# A minibinder against a helical face of GrpE

A tyrosine, set on a helix just beyond a charged loop, is the most distinctive residue of this site on GrpE from Erysipelotrichaceae. The binder is a miniprotein of 66 residues. All structures and outcomes here are computed predictions, untested by experiment.

Target sequence: MSEELKKDEAALQEEEVLENEALGQEEMLETEAKVEDQEHEELEESDKKEKKGFFKKKKTKEEALEEEVIGLREELAKTQNMYYKAYADTENLKKRLQNDADTLRKYRIQSFAQEILPVMDNLERAITFEAKDEEGKNYVNGINMVYQQIKIALENEGVTAIECLNKPFDPNIHQALVTEKVEDVEPGIVLEEIQKGYMLKDRVIRASLVKVSE

Starting binder: LRSRFRLSSGDLSKIFREFIKELLKVLVRYFPKEDLKEFFKIFLKNSDSGDSPGEIFYELFLEFLN

The predicted pose of the binder on its target:
């Protein structure tokens, strides 16, 4: 017998309930025990055929009780089947919801990451500015500090830059904008990173825009 | 592509301000203002002058919230 959770446990469907298929083997005995309390009074009634005089259409007390027991057993079995089906459906739904939640959690930052990338591009360009004086250098340094902090925050969330220079072109993570023939370089090698690509964990959120050798 | 032209501190301050505005446009869409306010106070703590990048950053943040 599963633990009677006072009340809202039934709403949760603990997985411990799952294996007690306990059910099956002993169910007949338990059902029988429950019925025995009702049958106990039928036995004493003397000879069975003496009581059947009325109409023959009208059932004896014993026959009516037996029909009731059979009906209750059928209803119990039906209810048990409905319970097991509902339990299985609940477990399947829970598993699916858990998987969906894990996926959502894994990629929850994707929209933010995609929108921040243009800002990262502008930061990377601004870092290359040359300042006329020390105050201007302080602003360039400040821009670089902001860039580095955002970069680290993105990396902590699993957003990383795609490394592409001098690697074989990979259409899954790179997008070729232009090709160039270069002496002594195999075709299909990334020569230049035009725009930095990014991944979120194992998902490409923006391909690197590159120049490839031909 | 690297810039060949040297920029004044005034020009760089303007660039810094525009950059921060673009950053804030994204951040406010994803983070509550209260969390952003607390986050950016850290930059202000390290500011020693009124024109420091940290103070400009915080000033723009407060402007943006309005």
């Amino acid at each position: 017998m599963s633990e009677e959770l006072k009340k809202d446990e039934a709403a949760l469907q603990e997985e411990e309930v799952l294996e007690n298929e306990a059910l099956g083997q002993e169910e007949m005995l338990e059902t029988e025990a429950k019925v025995e309390d009702q049958e106990h009074e039928e036995l004493e009634e003397s000879d069975k055929k003496e009581k059947k005089g009325f109409f023959k259409k009208k059932k004896t007390k014993e026959e009516a009780l037996e029909e009731e027991v059979i009906g209750l057993r059928e209803e119990l079995a039906k209810t048990q089947n409905m319970y097991y089906k509902a339990y299985a459906d609940t477990e399947n739904l829970k598993k699916r919801l858990q998987n969906d939640a894990d996926t959502l959690r894994k990629y929850r930052i994707q929209s933010f990451a995609q929108e921040i990338l243009p800002v990262m591009d502008n930061l990377e360009r601004a870092i290359t500015f040359e300042a006329k004086d020390e105050e201007g250098k302080n602003y360039v340094n400040g821009i670089n500090m902001v860039y580095q902090q955002i970069k680290i925050a993105l990396e902590n969330e699993g957003v990383t830059a795609i490394e592409c220079l001098n690697k074989p072109f990979d259409p899954n993570i790179h997008q070729a904008l232009v090709t160039e023939k270069v002496e002594d370089v195999e075709p299909g090698i990334v020569l230049e990173e035009i725009q930095k690509g990014y991944m979120l964990k194992d998902r490409v959120i923006r391909a690197s825009l590159v120049k490839v050798s031909e | 592509l690297r810039s060949r032209f040297r920029l004044s501190s005034g020009d760089l301050s303007k660039i810094f301000r525009e950059f921060i505005k673009e950053l804030l446009k994204v951040l406010v869409r994803y983070f509550p203002k209260e969390d952003l306010k607390e986050f950016f106070k850290i930059f202000l703590k390290n500011s020693d002058s009124g024109d420091s990048p940290g103070e400009i950053f915080y000033e723009l943040f407060l402007e943006f919230l309005n």

## The binder's opening loop and first helix

The first candidate changes serine 8 to asparagine in the binder's opening loop. The starting design has no reliable placement on GrpE, so the serine has no assignable partners. The variant is predicted to bind about as tightly as the start. Its placement is equally uncertain, and it is set aside.

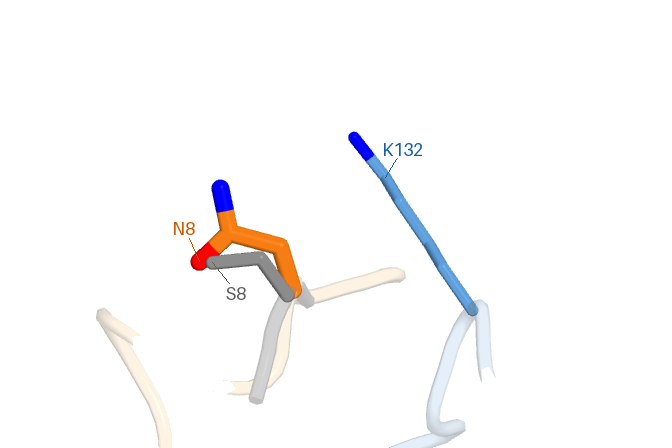
Serine 8 to asparagine near target Lys132, with the old side chain gray, the new one orange and the target blue. Dashes in these pictures mark polar contacts in a single prediction; the text follows the consensus of the predictions, so the two can differ.

The next candidate pairs arginine 6 to methionine, in the same loop, with glutamate 22 to threonine, in the first helix. Neither original residue has dependable contacts. In the prediction, this is about as good a binder as the start. It still finds no settled position, and neither mutation is kept.

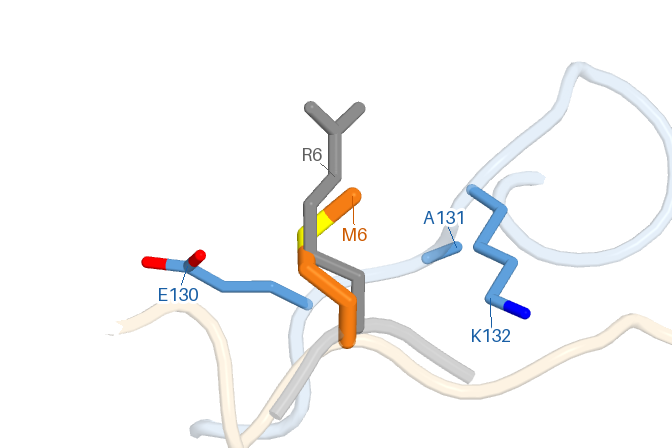
Arginine 6 to methionine, with target Glu130, Ala131 and Lys132.

Serine 13 to arginine alters another first-helix residue with unknown partners. Under this mutation, interaction with the target is expected to be favored, making this the best design so far. The binder now has a defined placement, with Arg13 against target Tyr139. The long side chain probably reaches an aromatic surface that serine cannot.

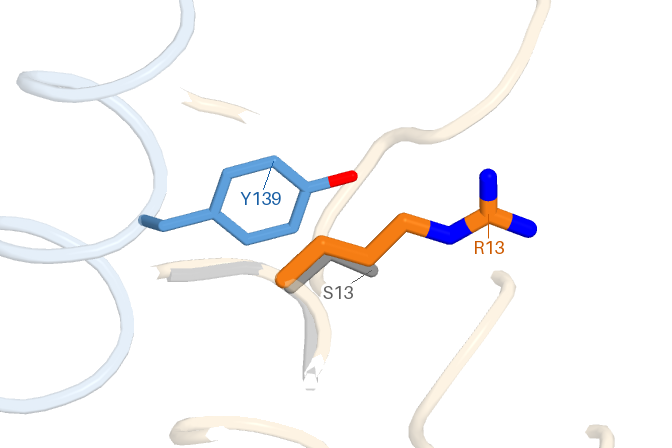
Serine 13 to arginine beside target Tyr139.

## The target helix from Arg108 to Ala126

Valine 26 to threonine puts a hydroxyl on a first-helix residue that rests against target Phe112, Glu115 and Ile116. As modeled, it appears to impair binding relative to the Arg13 design, and it is not kept. The placement becomes uncertain again, leaving no new contacts to explain the loss.

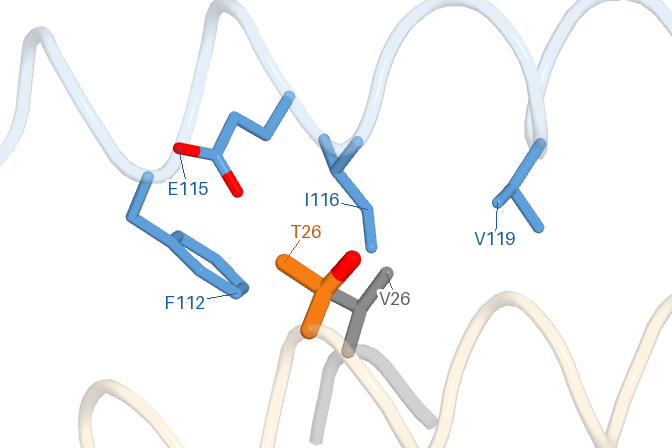
Valine 26 to threonine, with target Phe112, Glu115, Ile116 and Val119.

One turn along, tyrosine 30 to threonine removes a ring that lies against target Ser111, Phe112 and Glu115 and hydrogen-bonds to that glutamate. The predicted verdict is strongly unfavorable, so tyrosine stays. The variant cannot be placed reliably, plausibly because threonine is too short to supply the same surface and hydrogen bond.

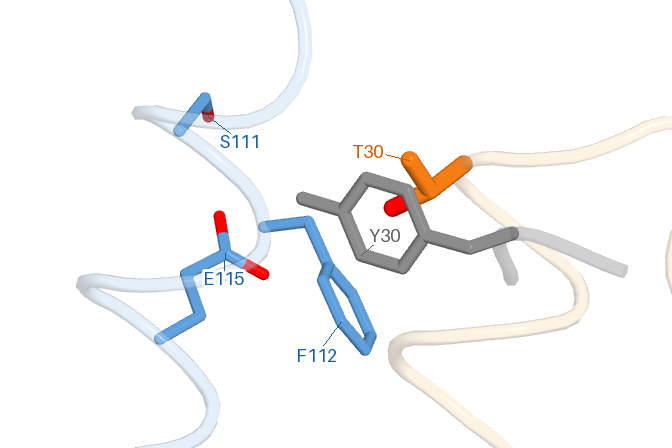
Tyrosine 30 to threonine, with target Ser111, Phe112 and Glu115.

Phenylalanine 19 to leucine trims a mid-helix residue touching target Asn122, Leu123, Ala126 and Ile143. This candidate is predicted to bind far more tightly and becomes the best design so far. Leu19 keeps all those partners except Ala126. On the binder's second helix, Phe39 gains target Gln149 and Ile150, and Phe43 gains target Gly142. A smaller, still nonpolar side chain may let both helices settle closer.

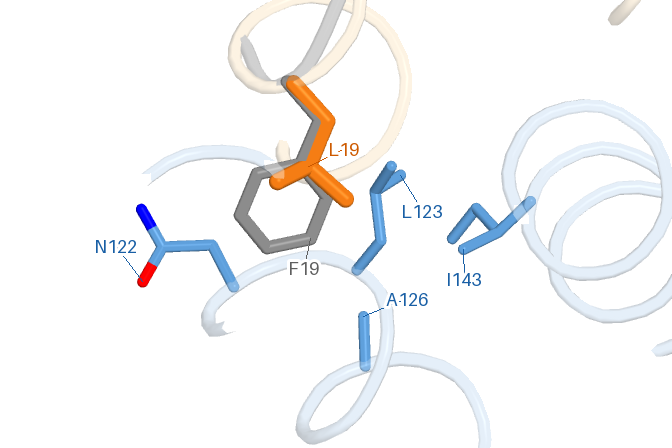
Phenylalanine 19 to leucine among target Asn122, Leu123, Ala126 and Ile143.

With Leu19 in place, valine 26 to threonine returns, joined by isoleucine 42 to glutamate in the second helix. The valine touches target Phe112, Glu115 and Ile116, while the isoleucine only grazes target Gln149. The pair gives a better predicted binder, and both mutations are carried forward.

Thr26 keeps target Glu115 and Ile116, and Glu42 has no consistent partner. Binder Phe39 gains target Ala153 and binder Phe40 gains Ile150, while binder Phe43 leaves Gly142 and binder Asn46 and Ser47 leave Met145. The second helix seems to reseat, but neither mutation can take the credit, since neither is tested alone in this background.

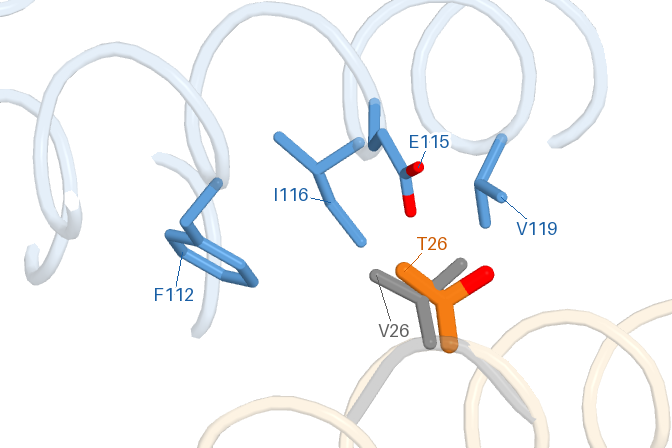
Valine 26 to threonine, with target Phe112, Glu115, Ile116 and Val119.

## The two ends of the site, around Lys132 and Phe112

Arginine 6 to valine shortens a binder loop residue lying along target Glu130, Ala131 and Lys132. Interaction is expected to be essentially unaffected, and arginine stays. Val6 loses Ala131, while binder Arg4 gains a salt bridge to target Glu130 and binder Phe5 meets target Phe129. The neighbors may compensate for the shorter side chain.

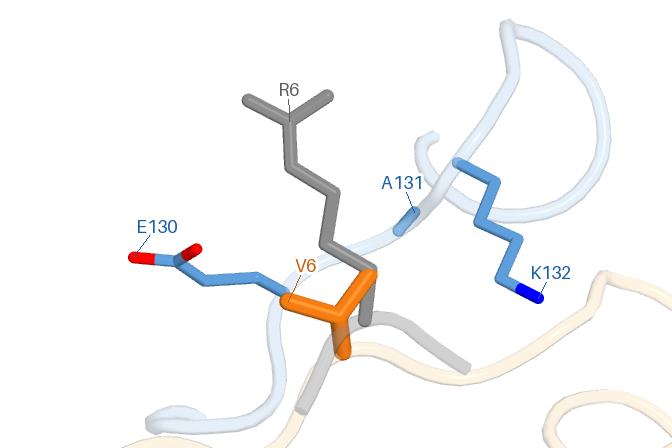
Arginine 6 to valine, with target Glu130, Ala131 and Lys132.

At the opposite end, the mutation is tyrosine 30 to histidine. The tyrosine now touches target Arg108, Ser111, Phe112 and Glu115, with hydrogen bonds to Ser111 and Glu115 and a backbone hydrogen bond to Arg108. The modeled change appears to impair binding severely and is dropped.

His30 keeps much of the patch but loses Arg108 and the bond to Ser111. Elsewhere contacts are traded, with target Gly142 passing from binder Phe16 to Pro53 and target Gln149 from binder Phe39 to Phe43. A smaller ring apparently cannot match tyrosine's reach.

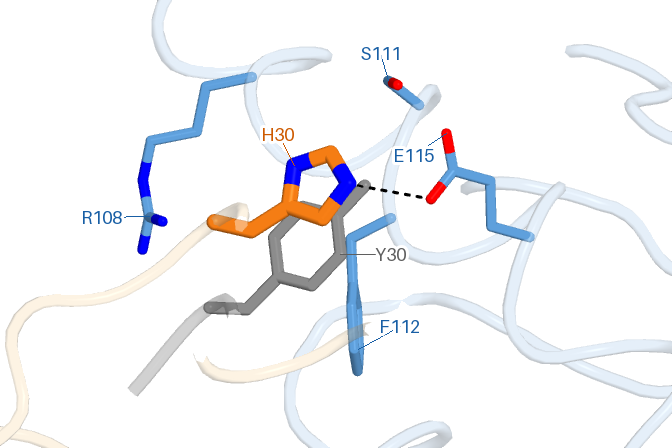
Tyrosine 30 to histidine, with target Arg108, Ser111, Phe112 and Glu115.

Serine 9 to asparagine, at the start of the first helix, comes with phenylalanine 31 to tyrosine, in the loop after it. The serine hydrogen-bonds to target Glu135, and the phenylalanine leans on target Phe112. For this pair, the computed verdict is strongly unfavorable, and neither is kept.

Both contacts survive, and Asn9 adds hydrogen bonds to target Asp133 and the Gly136 backbone. However, binder Leu7 loses its backbone bond with target Lys132, binder Arg6 leaves Glu130, and binder Leu12 leaves Val140. The new bonds may come at the expense of the loop pairing, though the two mutations cannot be separated.

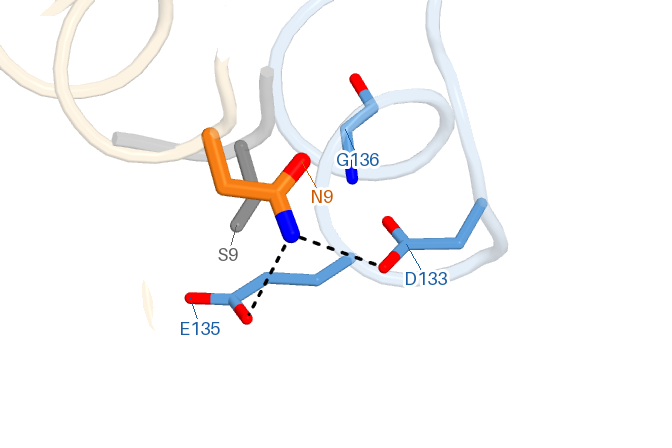
Serine 9 to asparagine, with target Asp133, Glu135 and Gly136.

## The rim near Glu130 and Tyr139

Phenylalanine 5 to glutamate places a charge at a binder loop position that only brushes target Glu130. The variant is predicted to bind about as tightly as the best design so far and is not adopted. Glu5 is just as marginal, which probably explains why so large a chemical change matters so little.

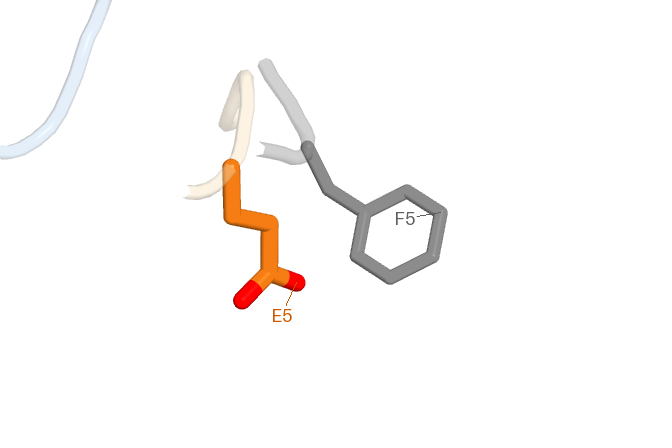
Phenylalanine 5 to glutamate, with no target residue near enough to draw.

Proline 53 to alanine changes a third-helix residue touching target Asn138 and Tyr139. The result is about as good a binder in the prediction, and proline stays. Ala53 retains only Tyr139, and binder Phe40 loses target Ile150, suggesting that neither lost contact is essential.

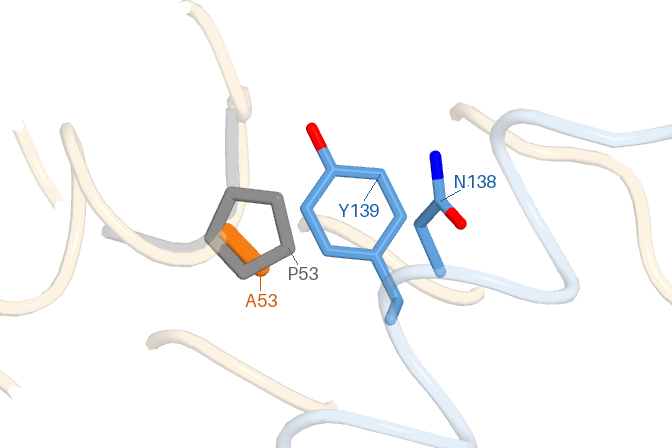
Proline 53 to alanine beside target Asn138 and Tyr139.

## The groove under the first helix and its edges

Leucine 23 to glutamate replaces a first-helix side chain lodged against target Val119 and Ile150. Under this mutation, interaction is expected to be strongly disfavored, so leucine stays. The binder shifts, with Glu23 touching target Pro118 and Val119 and hydrogen-bonding to Asn122. Binder Phe16 trades target Tyr139 for Leu123, and contacts with the target loop are lost. The carboxylate probably cannot tolerate the leucine's nonpolar surroundings.

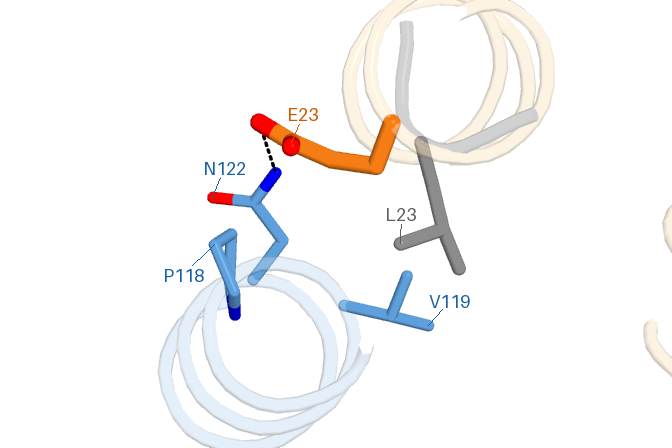
Leucine 23 to glutamate, with the old binder laid onto the new pose near target Pro118, Val119 and Asn122.

Tyrosine 30 to serine keeps a hydroxyl but removes the ring from the residue spanning target Arg108, Ser111, Phe112 and Glu115. As modeled, it appears to impair binding greatly and is discarded. Ser30 holds no lasting contact, and the binder again shifts, giving up contacts with target Glu130, Ala131 and Tyr139. Taken with threonine and histidine, this suggests that the position needs both a broad ring and a far-reaching polar tip.

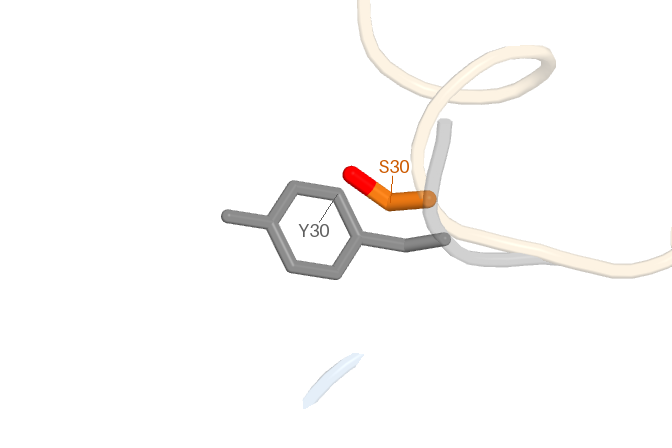
Tyrosine 30 to serine, with the old binder laid onto the new pose and no target residue near enough to draw.

Leucine 19 to arginine brings a charge to the binder position touching target Asn122, Leu123 and Ile143. Here the predicted verdict is strongly unfavorable, and leucine remains. Arg19 keeps only the polar Asn122, while binder Phe39 loses target Gln149 and binder Phe40 loses Ile150. Since leucine also outperforms phenylalanine, this pocket seems to prefer a nonpolar side chain of moderate size.

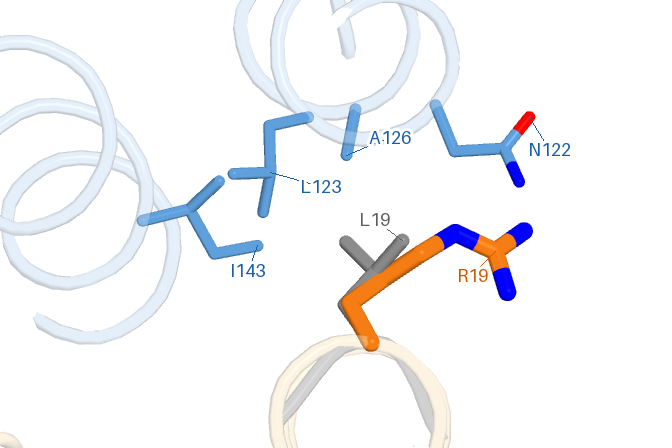
Leucine 19 to arginine among target Asn122, Leu123, Ala126 and Ile143.

Serine 52 to proline changes a loop residue just before the third helix that scarcely reaches target Tyr139. The variant is predicted to bind about as tightly as the best design so far and is not kept. Pro52 makes the same glancing contact, so the interface probably depends little on this side chain.

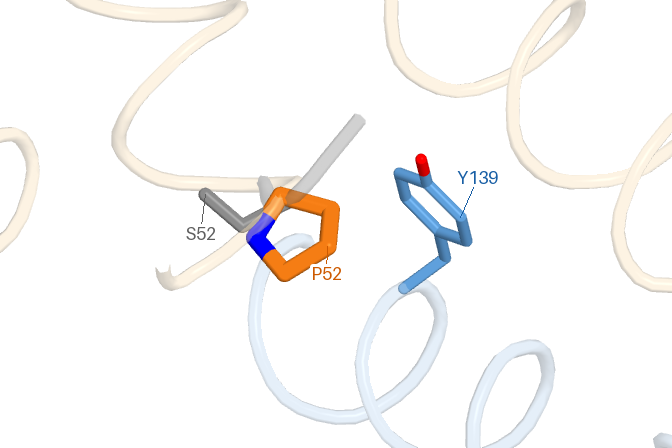
Serine 52 to proline near target Tyr139.

## The whole interface

The best design overall carries serine 13 to arginine, phenylalanine 19 to leucine, valine 26 to threonine and isoleucine 42 to glutamate. It is predicted to bind far better than the start, with a confidently modeled interface.

Final binder: LRSRFRLSSGDLRKIFRELIKELLKTLVRYFPKEDLKEFFKEFLKNSDSGDSPGEIFYELFLEFLN

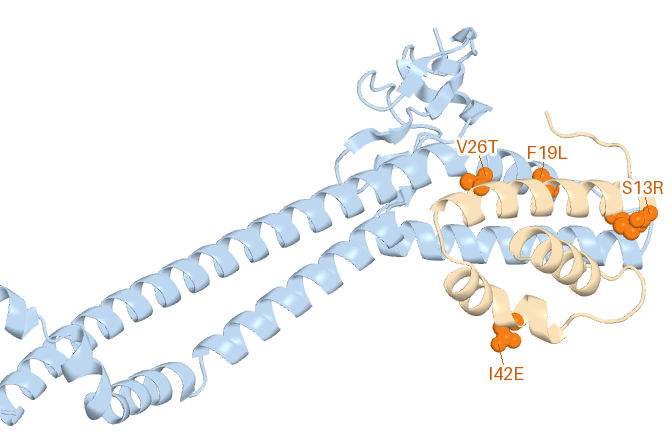
The final complex, with the target pale blue, the binder pale orange and the side chains that differ from the start as orange spheres.

The predictions favor a long binder helix with a nonpolar middle and a hold at each end. In the middle, leucine suits position 19, against target Leu123 and Ile143, and position 23, against target Val119 and Ile150. At one end, binder Tyr30 covers target Phe112 and hydrogen-bonds to Ser111 and Glu115. At the other, the long side chain of binder Arg13 lies on target Tyr139. Binder Thr26 and Glu42 are supported only as a pair, alongside Leu19.

Other modeled contacts are not probed by mutation. Binder Leu7 pairs its backbone with target Glu130 and Lys132, binder Leu12, Phe16 and Ile56 surround Tyr139, and binder Arg29 forms a salt bridge with Glu115. Binder Phe39, Phe40 and Phe43 cover the target helix from Met145 to Ala153.

The substitutions tried at binder positions 5, 6, 52 and 53 make little predicted difference. The predictions argue against arginine or a bulky ring at 19, an acid at 23, smaller replacements for Tyr30, and the combination of Asn9 with Tyr31.